Interviewer: What surface does this antibody Fv cover on its target, a helix-turn-helix protein from Nocardiaceae?

The target sequence is MSTIKTPLNVSEVATITRRHPNRVRNAANSGALKGLPRPSGGRHQFTEAAVQEWIDGGSPEMPPVRIRLASNKKAAS

The starting Fv is VH: QVQLVQSGAEVKKPGSSVKVSCKASGGDLYKDEVSWVRQAPGQGLEYLGYILLSKDRKNYNEKFKGRVTITADKSTSTAYMELSSLRSEDTAVYYCARYVNPDFDSPVDKYVWGQGTMVTVSS VL: DVVMTQSPLSLPVTLGQPASISCRSSQSLLDLWGDYSLNWFQQRPGQSPRRLIYKDSNRASGVPDRFSGSGSGTDFTLKISRVEAEDVGVYYCMQRRQLYMTFGQGTKLEIK

Predicted structure:
């Protein structure tokens, strides 16, 4: 780790990903979007790498195992 | 309601650089993302990159990596795009576009476009 | 990366007749919650682009209801039910599912 960049907050992630802030927060709470370690009730913070991984996986609100199940819902929308 | 006003038209020689400004009017940009898009005469829209002003986070189109520099001045609510090593095929109208994320008072996201800046590169 | 392909590139239409523009993406634009990062922009002659449709089918504020969008996954359509003179211009689809924009080539709509 050469330089620590200031992590992104929920609003910033929502902006750069074009996703609603509530979706970002839900994904963070479930672990589908990996946040930096935080105390209970602390603010969500994210690295650029975690955000890119989340987008590459289809921006799920639930962890990857549930992505397979949600694919049927996505096809029906 | 924020409007974007861009700097005026420029005529440049090959090998030089151009820096186009994009200033917010009626607000500021510090929570926003500003993208740069160009359009050569008779051609379509082409993405150059963006800046997220709050964290100075940038993304560049790989085609222009090394020639495009996107910056901002939060105190003046102005974004800049600089294109170096200009070629005749860089002749285009350059647009800035602001993306505004939805919030409690405005539940639908928005795009606001600048008026465009004509850059002509000729020998 | 994500490539957007429009057809037709030139669309002459008789006033009052319908028009249909297709856009295909090289990757799915549908996320797992059903949000699409597919936008349609209109650029009238001499003007900056303006957004007509967001999330594939929602009309932006002030856009007449004769404009409609539809699609799924990788295939999207913009329809104009009855073309009016003010509809002349170039139409672009655009994705932002990734952290960068990609535009279709544009469809030039003209009155014949």
């Amino acid at each position: 780790m050469s330089t620590i960049k200031t992590p992104l907050n929920v609003s910033e992630v929502a902006t750069i990903t074009r996703r609603h802030p509530n979706r970002v927060r839900n994904a963070a709470n479930s672990g589908a979007l990996k946040g930096l370690p935080r105390p209970s009730g602390g603010r969500h913070q994210f690295t650029e790498a975690a955000v890119q991984e989340w987008i590459d996986g289809g921006s799920p609100e639930m962890p990857p195992v549930r992505i397979r199940l949600a694919s049927n819902k996505k096809a029906a929308s | 309601q924020v409007q974007l006003v861009q700097s005026g038209a420029e005529v440049k020689k090959p090998g030089s650089s151009v820096k186009v400004s994009c200033k917010a009017s009626g607000g500021d940009l510090y929570k926003d993302e500003v993208s740069w898009v160009r359009q050569a005469p008779g051609q379509g829209l082409e993405y150059l990159g963006y800046i997220l002003l709050s964290k100075d986070r940038k993304n560049y189109n790989e085609k222009f990596k090394g020639r495009v520099t996107i910056t901002a001045d939060k105190s003046t609510s102005t974004a800049y795009m600089e294109l170096s090593s200009l070629r005749s095929e860089d002749t285009a109208v350059y647009y800035c576009a602001r993306y505004v994320n939805p919030d409690f008072d405005s539940p639908v996201d928005k795009y606001v476009w600048g008026q465009g800046t004509m850059v002509t590169v000729s020998s | 990366d994500v490539v957007m392909t429009q057809s037709p590139l030139s669309l002459p239409v008789t006033l009052g007749q319908p028009a249909s523009i297709s856009c295909r993406s090289s990757q799915s634009l549908l996320d797992l919650w059903g949000d699409y990062s597919l936008n349609w922009f209109q650029q009238r002659p001499g003007q900056s682009p303006r957004r007509l449709i967001y999330k594939d089918s929602n009309r932006a504020s002030g856009v007449p209801d004769r404009f409609s969008g539809s699609g799924s996954g990788t295939d999207f359509t913009l329809k104009i039910s009855r073309v009016e003179a003010e509809d002349v211009g170039v139409y672009y689809c655009m994705q932002r599912r990734q952290l960068y924009m990609t535009f279709g080539q544009g469809t030039k709509l003209e009155i014949k």

Designer: It covers helices and adjoining loops, where a hydrophobic patch lies among glutamates and arginines. All structures and binding effects here are computed, not measured, and may be mistaken. H: and L: mark the antibody's heavy and light chains, each numbered sequentially; target residues have no prefix.

Interviewer: What happens with H:p.Tyr99Gln plus L:p.Arg96Glu?

Designer: H:Tyr99 rests against Thr15 and Arg18, while L:Arg96 touches Arg18 and hydrogen-bonds to the Ile16 backbone. The pair is predicted to weaken binding greatly, so the start remains the current lead. No reliable structure emerges. Glutamate might seem a good neighbour for Arg18, but its side chain cannot donate that hydrogen bond.

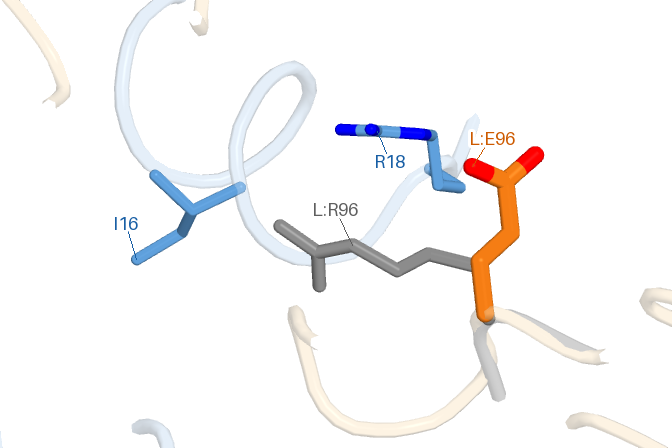
L:p.Arg96Glu is overlaid on the earlier pose near Ile16 and Arg18, with the old side chain gray, the new one orange and target residues blue. Each close-up shows one of several predicted models, with close polar atoms joined by dashes; only those that persist from model to model count as bonds in the text.

Interviewer: And L:p.Asp31Asn?

Designer: L:Asp31 forms salt bridges with Arg19 and Arg23. This design is a poorer predicted binder. Its contacts are uncertain, but asparagine is similar in size and neutral, suggesting that the charge matters.

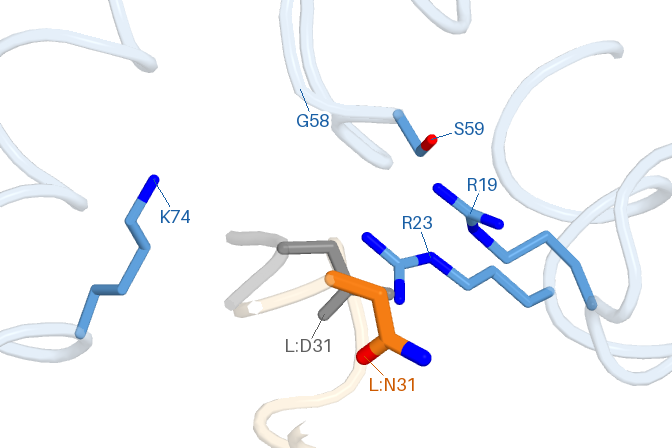
L:p.Asp31Asn is overlaid on the earlier pose beside Arg19, Arg23 and Ser59.

Interviewer: What about H:p.Leu52Lys with L:p.Leu30Phe?

Designer: H:Leu52 nestles against Glu12, Thr15 and Ile16; L:Leu30 has no consistent target contact. Together the replacements are expected to reduce affinity sharply. The placement is unresolved. Burying a charge beside Ile16 could be costly, though either replacement may contribute.

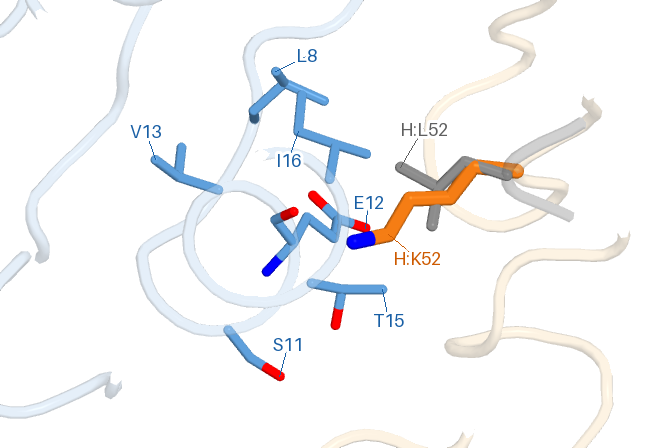
H:p.Leu52Lys is superimposed on the earlier pose near Glu12, Thr15 and Ile16.

Interviewer: How does L:p.Arg96Asn fare alone?

Designer: It removes the arginine that reaches Ile16 and Arg18, and the design is predicted to bind much worse. Without a dependable structure, I can only infer that asparagine is too short for the backbone bond, outweighing any relief from repulsion with Arg18.

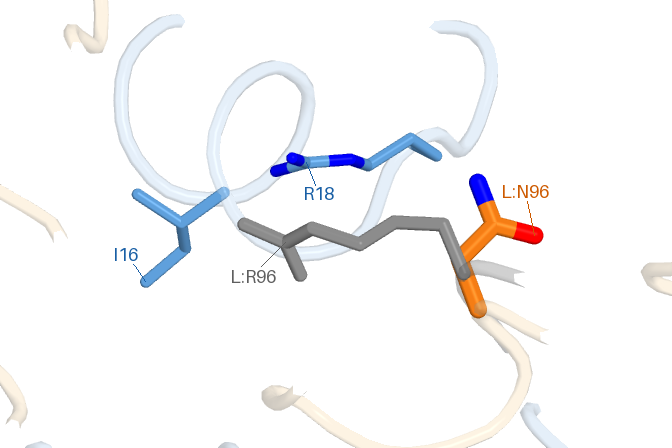
L:p.Arg96Asn appears with Ile16 and Arg18.

Interviewer: Suppose H:p.Arg57Ser accompanies L:p.Asp31Thr?

Designer: H:Arg57 lies against Leu8 and forms a salt bridge with Glu48, while L:Asp31 pairs with Arg19 and Arg23. The combination is expected to hurt. The new contacts are unclear, but these small, neutral side chains presumably give up charge pairing at both sites.

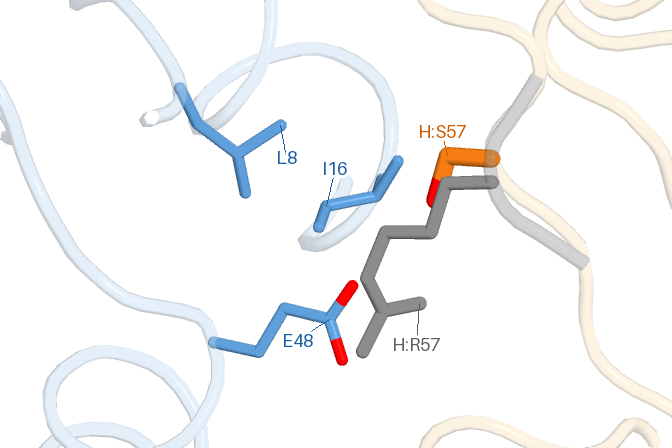
H:p.Arg57Ser is overlaid on the earlier pose near Leu8, Ile16 and Glu48.

Interviewer: And H:p.Arg57Phe with L:p.Leu32Asp?

Designer: H:Arg57 meets Leu8 and Glu48. L:Leu32 leans on Gly58 and Pro60, its backbone hydrogen-bonded to that of Gly58. This pair is predicted to weaken binding. No trustworthy arrangement results. Aspartate may suit the nonpolar Pro60 ring poorly, but the two effects cannot be separated.

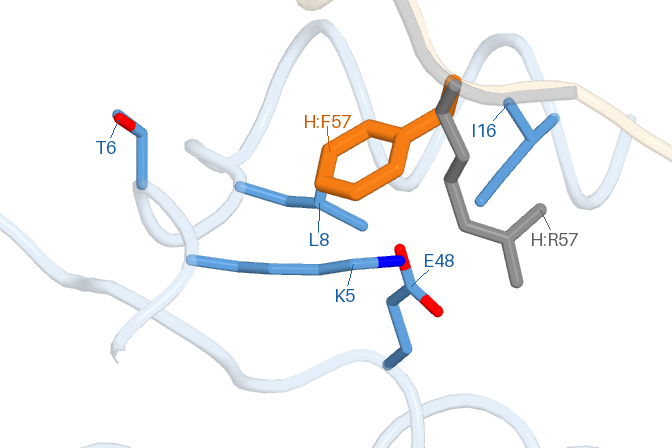
H:p.Arg57Phe is superimposed on the earlier pose beside Leu8, Ile16 and Glu48.

Interviewer: What does H:p.Tyr99Phe do?

Designer: It removes just the hydroxyl from the ring touching Thr15 and Arg18. The design is predicted to bind worse. The hydroxyl may serve this polar neighbourhood, but the geometry is uncertain and the contacts don't explain the loss.

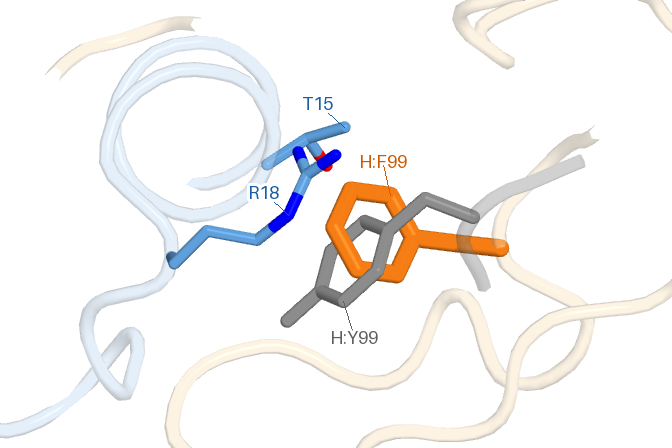
H:p.Tyr99Phe is overlaid on the earlier pose with Thr15 and Arg18.

Interviewer: How about H:p.Asn101Phe plus L:p.Trp33Asp?

Designer: H:Asn101 touches Ala14, and L:Trp33 lies against Arg23 and Glu61. The result is a poorer predicted binder than the start, still the current lead. Its placement is unreliable. Phenylalanine might crowd the helix around Ala14, though this design isolates neither replacement.

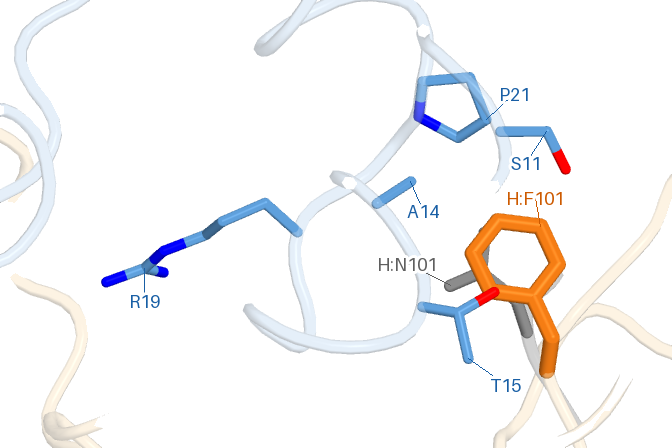
H:p.Asn101Phe is shown near Ala14, Thr15 and Arg19.

Interviewer: What about H:p.Arg57Trp?

Designer: The arginine offers contact with Leu8 and the Glu48 salt bridge. Tryptophan is predicted to strengthen binding greatly, and this design becomes the current lead. Its ring meets Lys5, Leu8, Ile16 and Glu48, suggesting that covering the hydrophobic patch is worth more than the salt bridge. Elsewhere, hydrogen bonds form from the H:Lys58 backbone to Lys5 and from H:Asn101 to the Arg19 backbone. H:Tyr111 loses its bond to Arg18, and L:Leu99 its contact with Thr17.

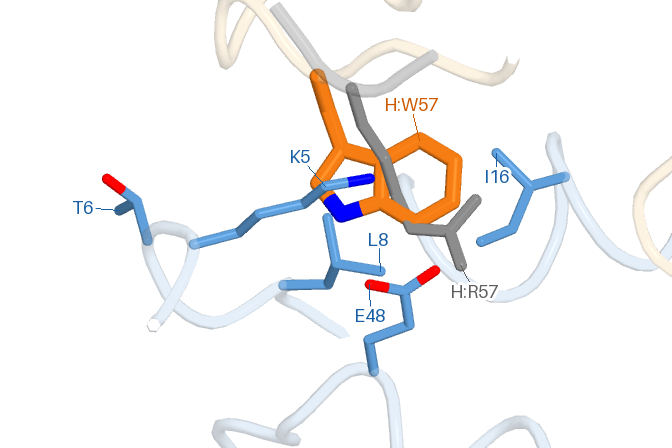
H:p.Arg57Trp appears with Lys5, Leu8, Ile16 and Glu48.

Interviewer: On that background, what of H:p.Ser54Ala with L:p.Leu99Asp?

Designer: H:Ser54 hydrogen-bonds to Glu12, and L:Leu99 sits among Ile16, Val51 and Ile55. The pair is expected to hurt badly. No convincing structure emerges, but a lost hydrogen bond and a charge among hydrophobic residues are both plausible causes.

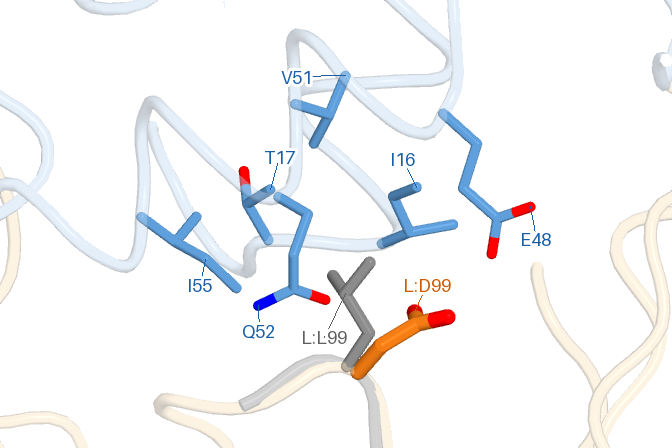
L:p.Leu99Asp is overlaid on the earlier pose near Ile16, Val51 and Ile55.

Interviewer: And L:p.Trp33Asp by itself?

Designer: That tryptophan still contacts Arg23 and Glu61. Replacing it is expected to enhance affinity, so L:Asp33 joins H:Trp57 in the current lead. It forms a salt bridge with Arg23, while L:Asp31 gains a hydrogen bond to Ser59. Charge pairing probably explains the gain. That casts suspicion on H:p.Asn101Phe in the earlier pair, although the background differs.

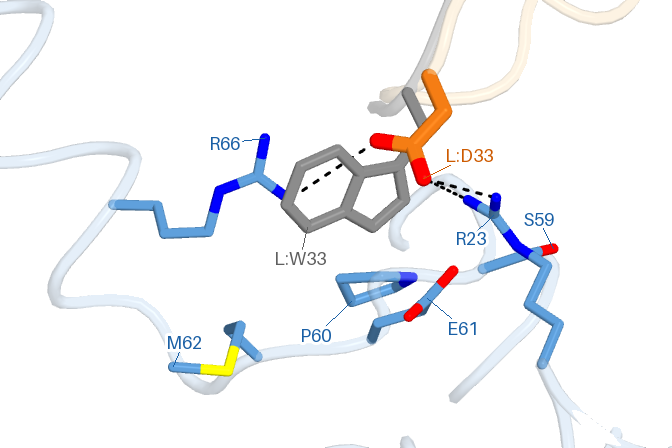
L:p.Trp33Asp is shown with Arg23, Ser59 and Glu61.

Interviewer: What follows from L:p.Arg96Phe?

Designer: L:Arg96 still bonds to the Ile16 backbone and rests against Arg18. This design is predicted to bind far worse. Phenylalanine keeps the Arg18 contact, and H:Tyr111 regains its bond to Arg18, but the Ile16 bond disappears. A need for a long hydrogen-bond donor would fit the glutamate, asparagine and phenylalanine designs alike.

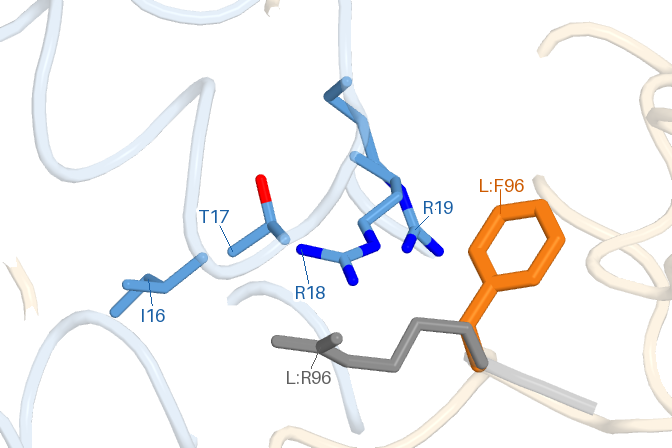
L:p.Arg96Phe appears beside Ile16, Thr17 and Arg18.

Interviewer: How does H:p.Lys55Ala fare with L:p.Arg97Gln?

Designer: H:Lys55 touches Thr6 and forms a salt bridge with Glu12; L:Arg97 hydrogen-bonds to the Ile55 backbone. The combination is expected to reduce affinity substantially. The new contacts are unresolved, and losses at either site could be responsible.

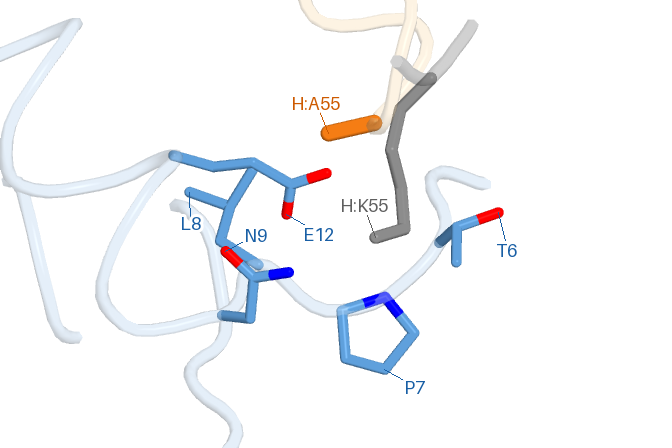
H:p.Lys55Ala is shown near Thr6 and Glu12.

Interviewer: And H:p.Lys55Ala with H:p.Trp57Phe?

Designer: The lysine meets Thr6 and Glu12, and the tryptophan spans Lys5, Leu8, Ile16 and Glu48. This design is a better predicted binder and becomes the current lead. H:Ala55 touches Glu12 without a salt bridge, while H:Phe57 retains Leu8, Ile16 and Glu48. The smaller ring apparently suffices, though the contacts don't explain the gain and neither replacement earns sole credit. Tolerance of alanine here points toward L:p.Arg97Gln as the previous design's problem.

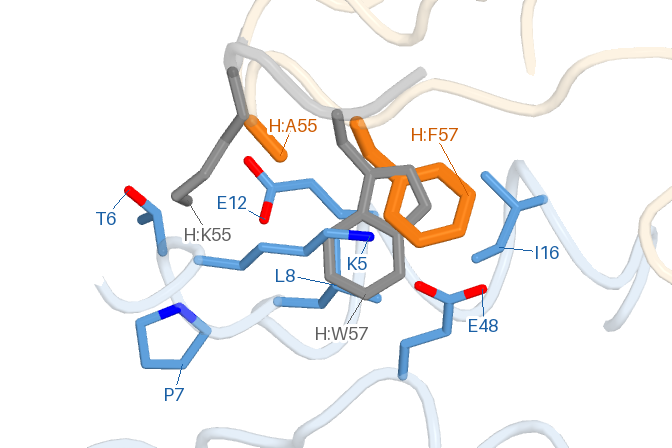
H:p.Trp57Phe and H:p.Lys55Ala appear with Leu8, Glu12, Ile16 and Glu48.

Interviewer: What about H:p.Asn101Tyr?

Designer: H:Asn101 now touches Thr15 and hydrogen-bonds to the Arg19 backbone. Tyrosine is predicted to weaken binding severely, leaving the current lead unchanged. Its placement is uncertain, but a bulky ring probably fits poorly and sacrifices that bond, consistent with the earlier design carrying phenylalanine here.

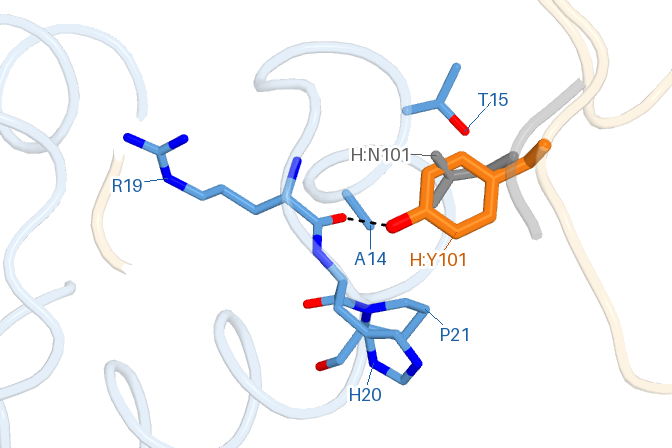
H:p.Asn101Tyr is shown beside Ala14, Thr15 and Arg19.

Interviewer: Which design ranks highest overall?

Designer: The one carrying H:p.Lys55Ala, H:p.Arg57Phe and L:p.Trp33Asp relative to the start. It is predicted to bind far better than the start, with a confidently modelled interface.

Its sequence is VH: QVQLVQSGAEVKKPGSSVKVSCKASGGDLYKDEVSWVRQAPGQGLEYLGYILLSADFKNYNEKFKGRVTITADKSTSTAYMELSSLRSEDTAVYYCARYVNPDFDSPVDKYVWGQGTMVTVSS VL: DVVMTQSPLSLPVTLGQPASISCRSSQSLLDLDGDYSLNWFQQRPGQSPRRLIYKDSNRASGVPDRFSGSGSGTDFTLKISRVEAEDVGVYYCMQRRQLYMTFGQGTKLEIK

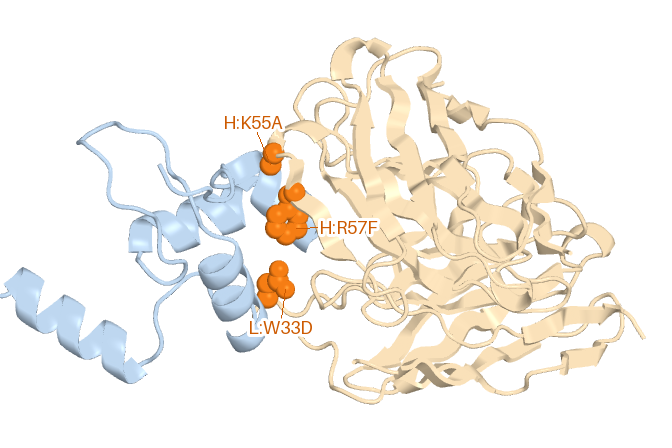
The whole final complex shows the target in pale blue, the binder in pale orange and side chains differing from the start as orange spheres.

Interviewer: So what does this target want from a binder?

Designer: The predictions favor an aromatic ring at H:57 over Leu8 and Ile16, and acidic side chains at L:31 and L:33 facing Arg19 and Arg23. They favor keeping H:Tyr99 against Thr15 and Arg18, and L:Arg96 and the compact H:Asn101 for hydrogen bonds to the target's backbone. With evidence only from paired replacements, they also support leucines at H:52, L:32 and L:99, and the hydrogen bonds of H:Ser54 and L:Arg97; H:55 can be small. They disfavor charges at those leucine sites, bulky rings at H:101, and removing L:Arg96 merely because a like charge sits nearby.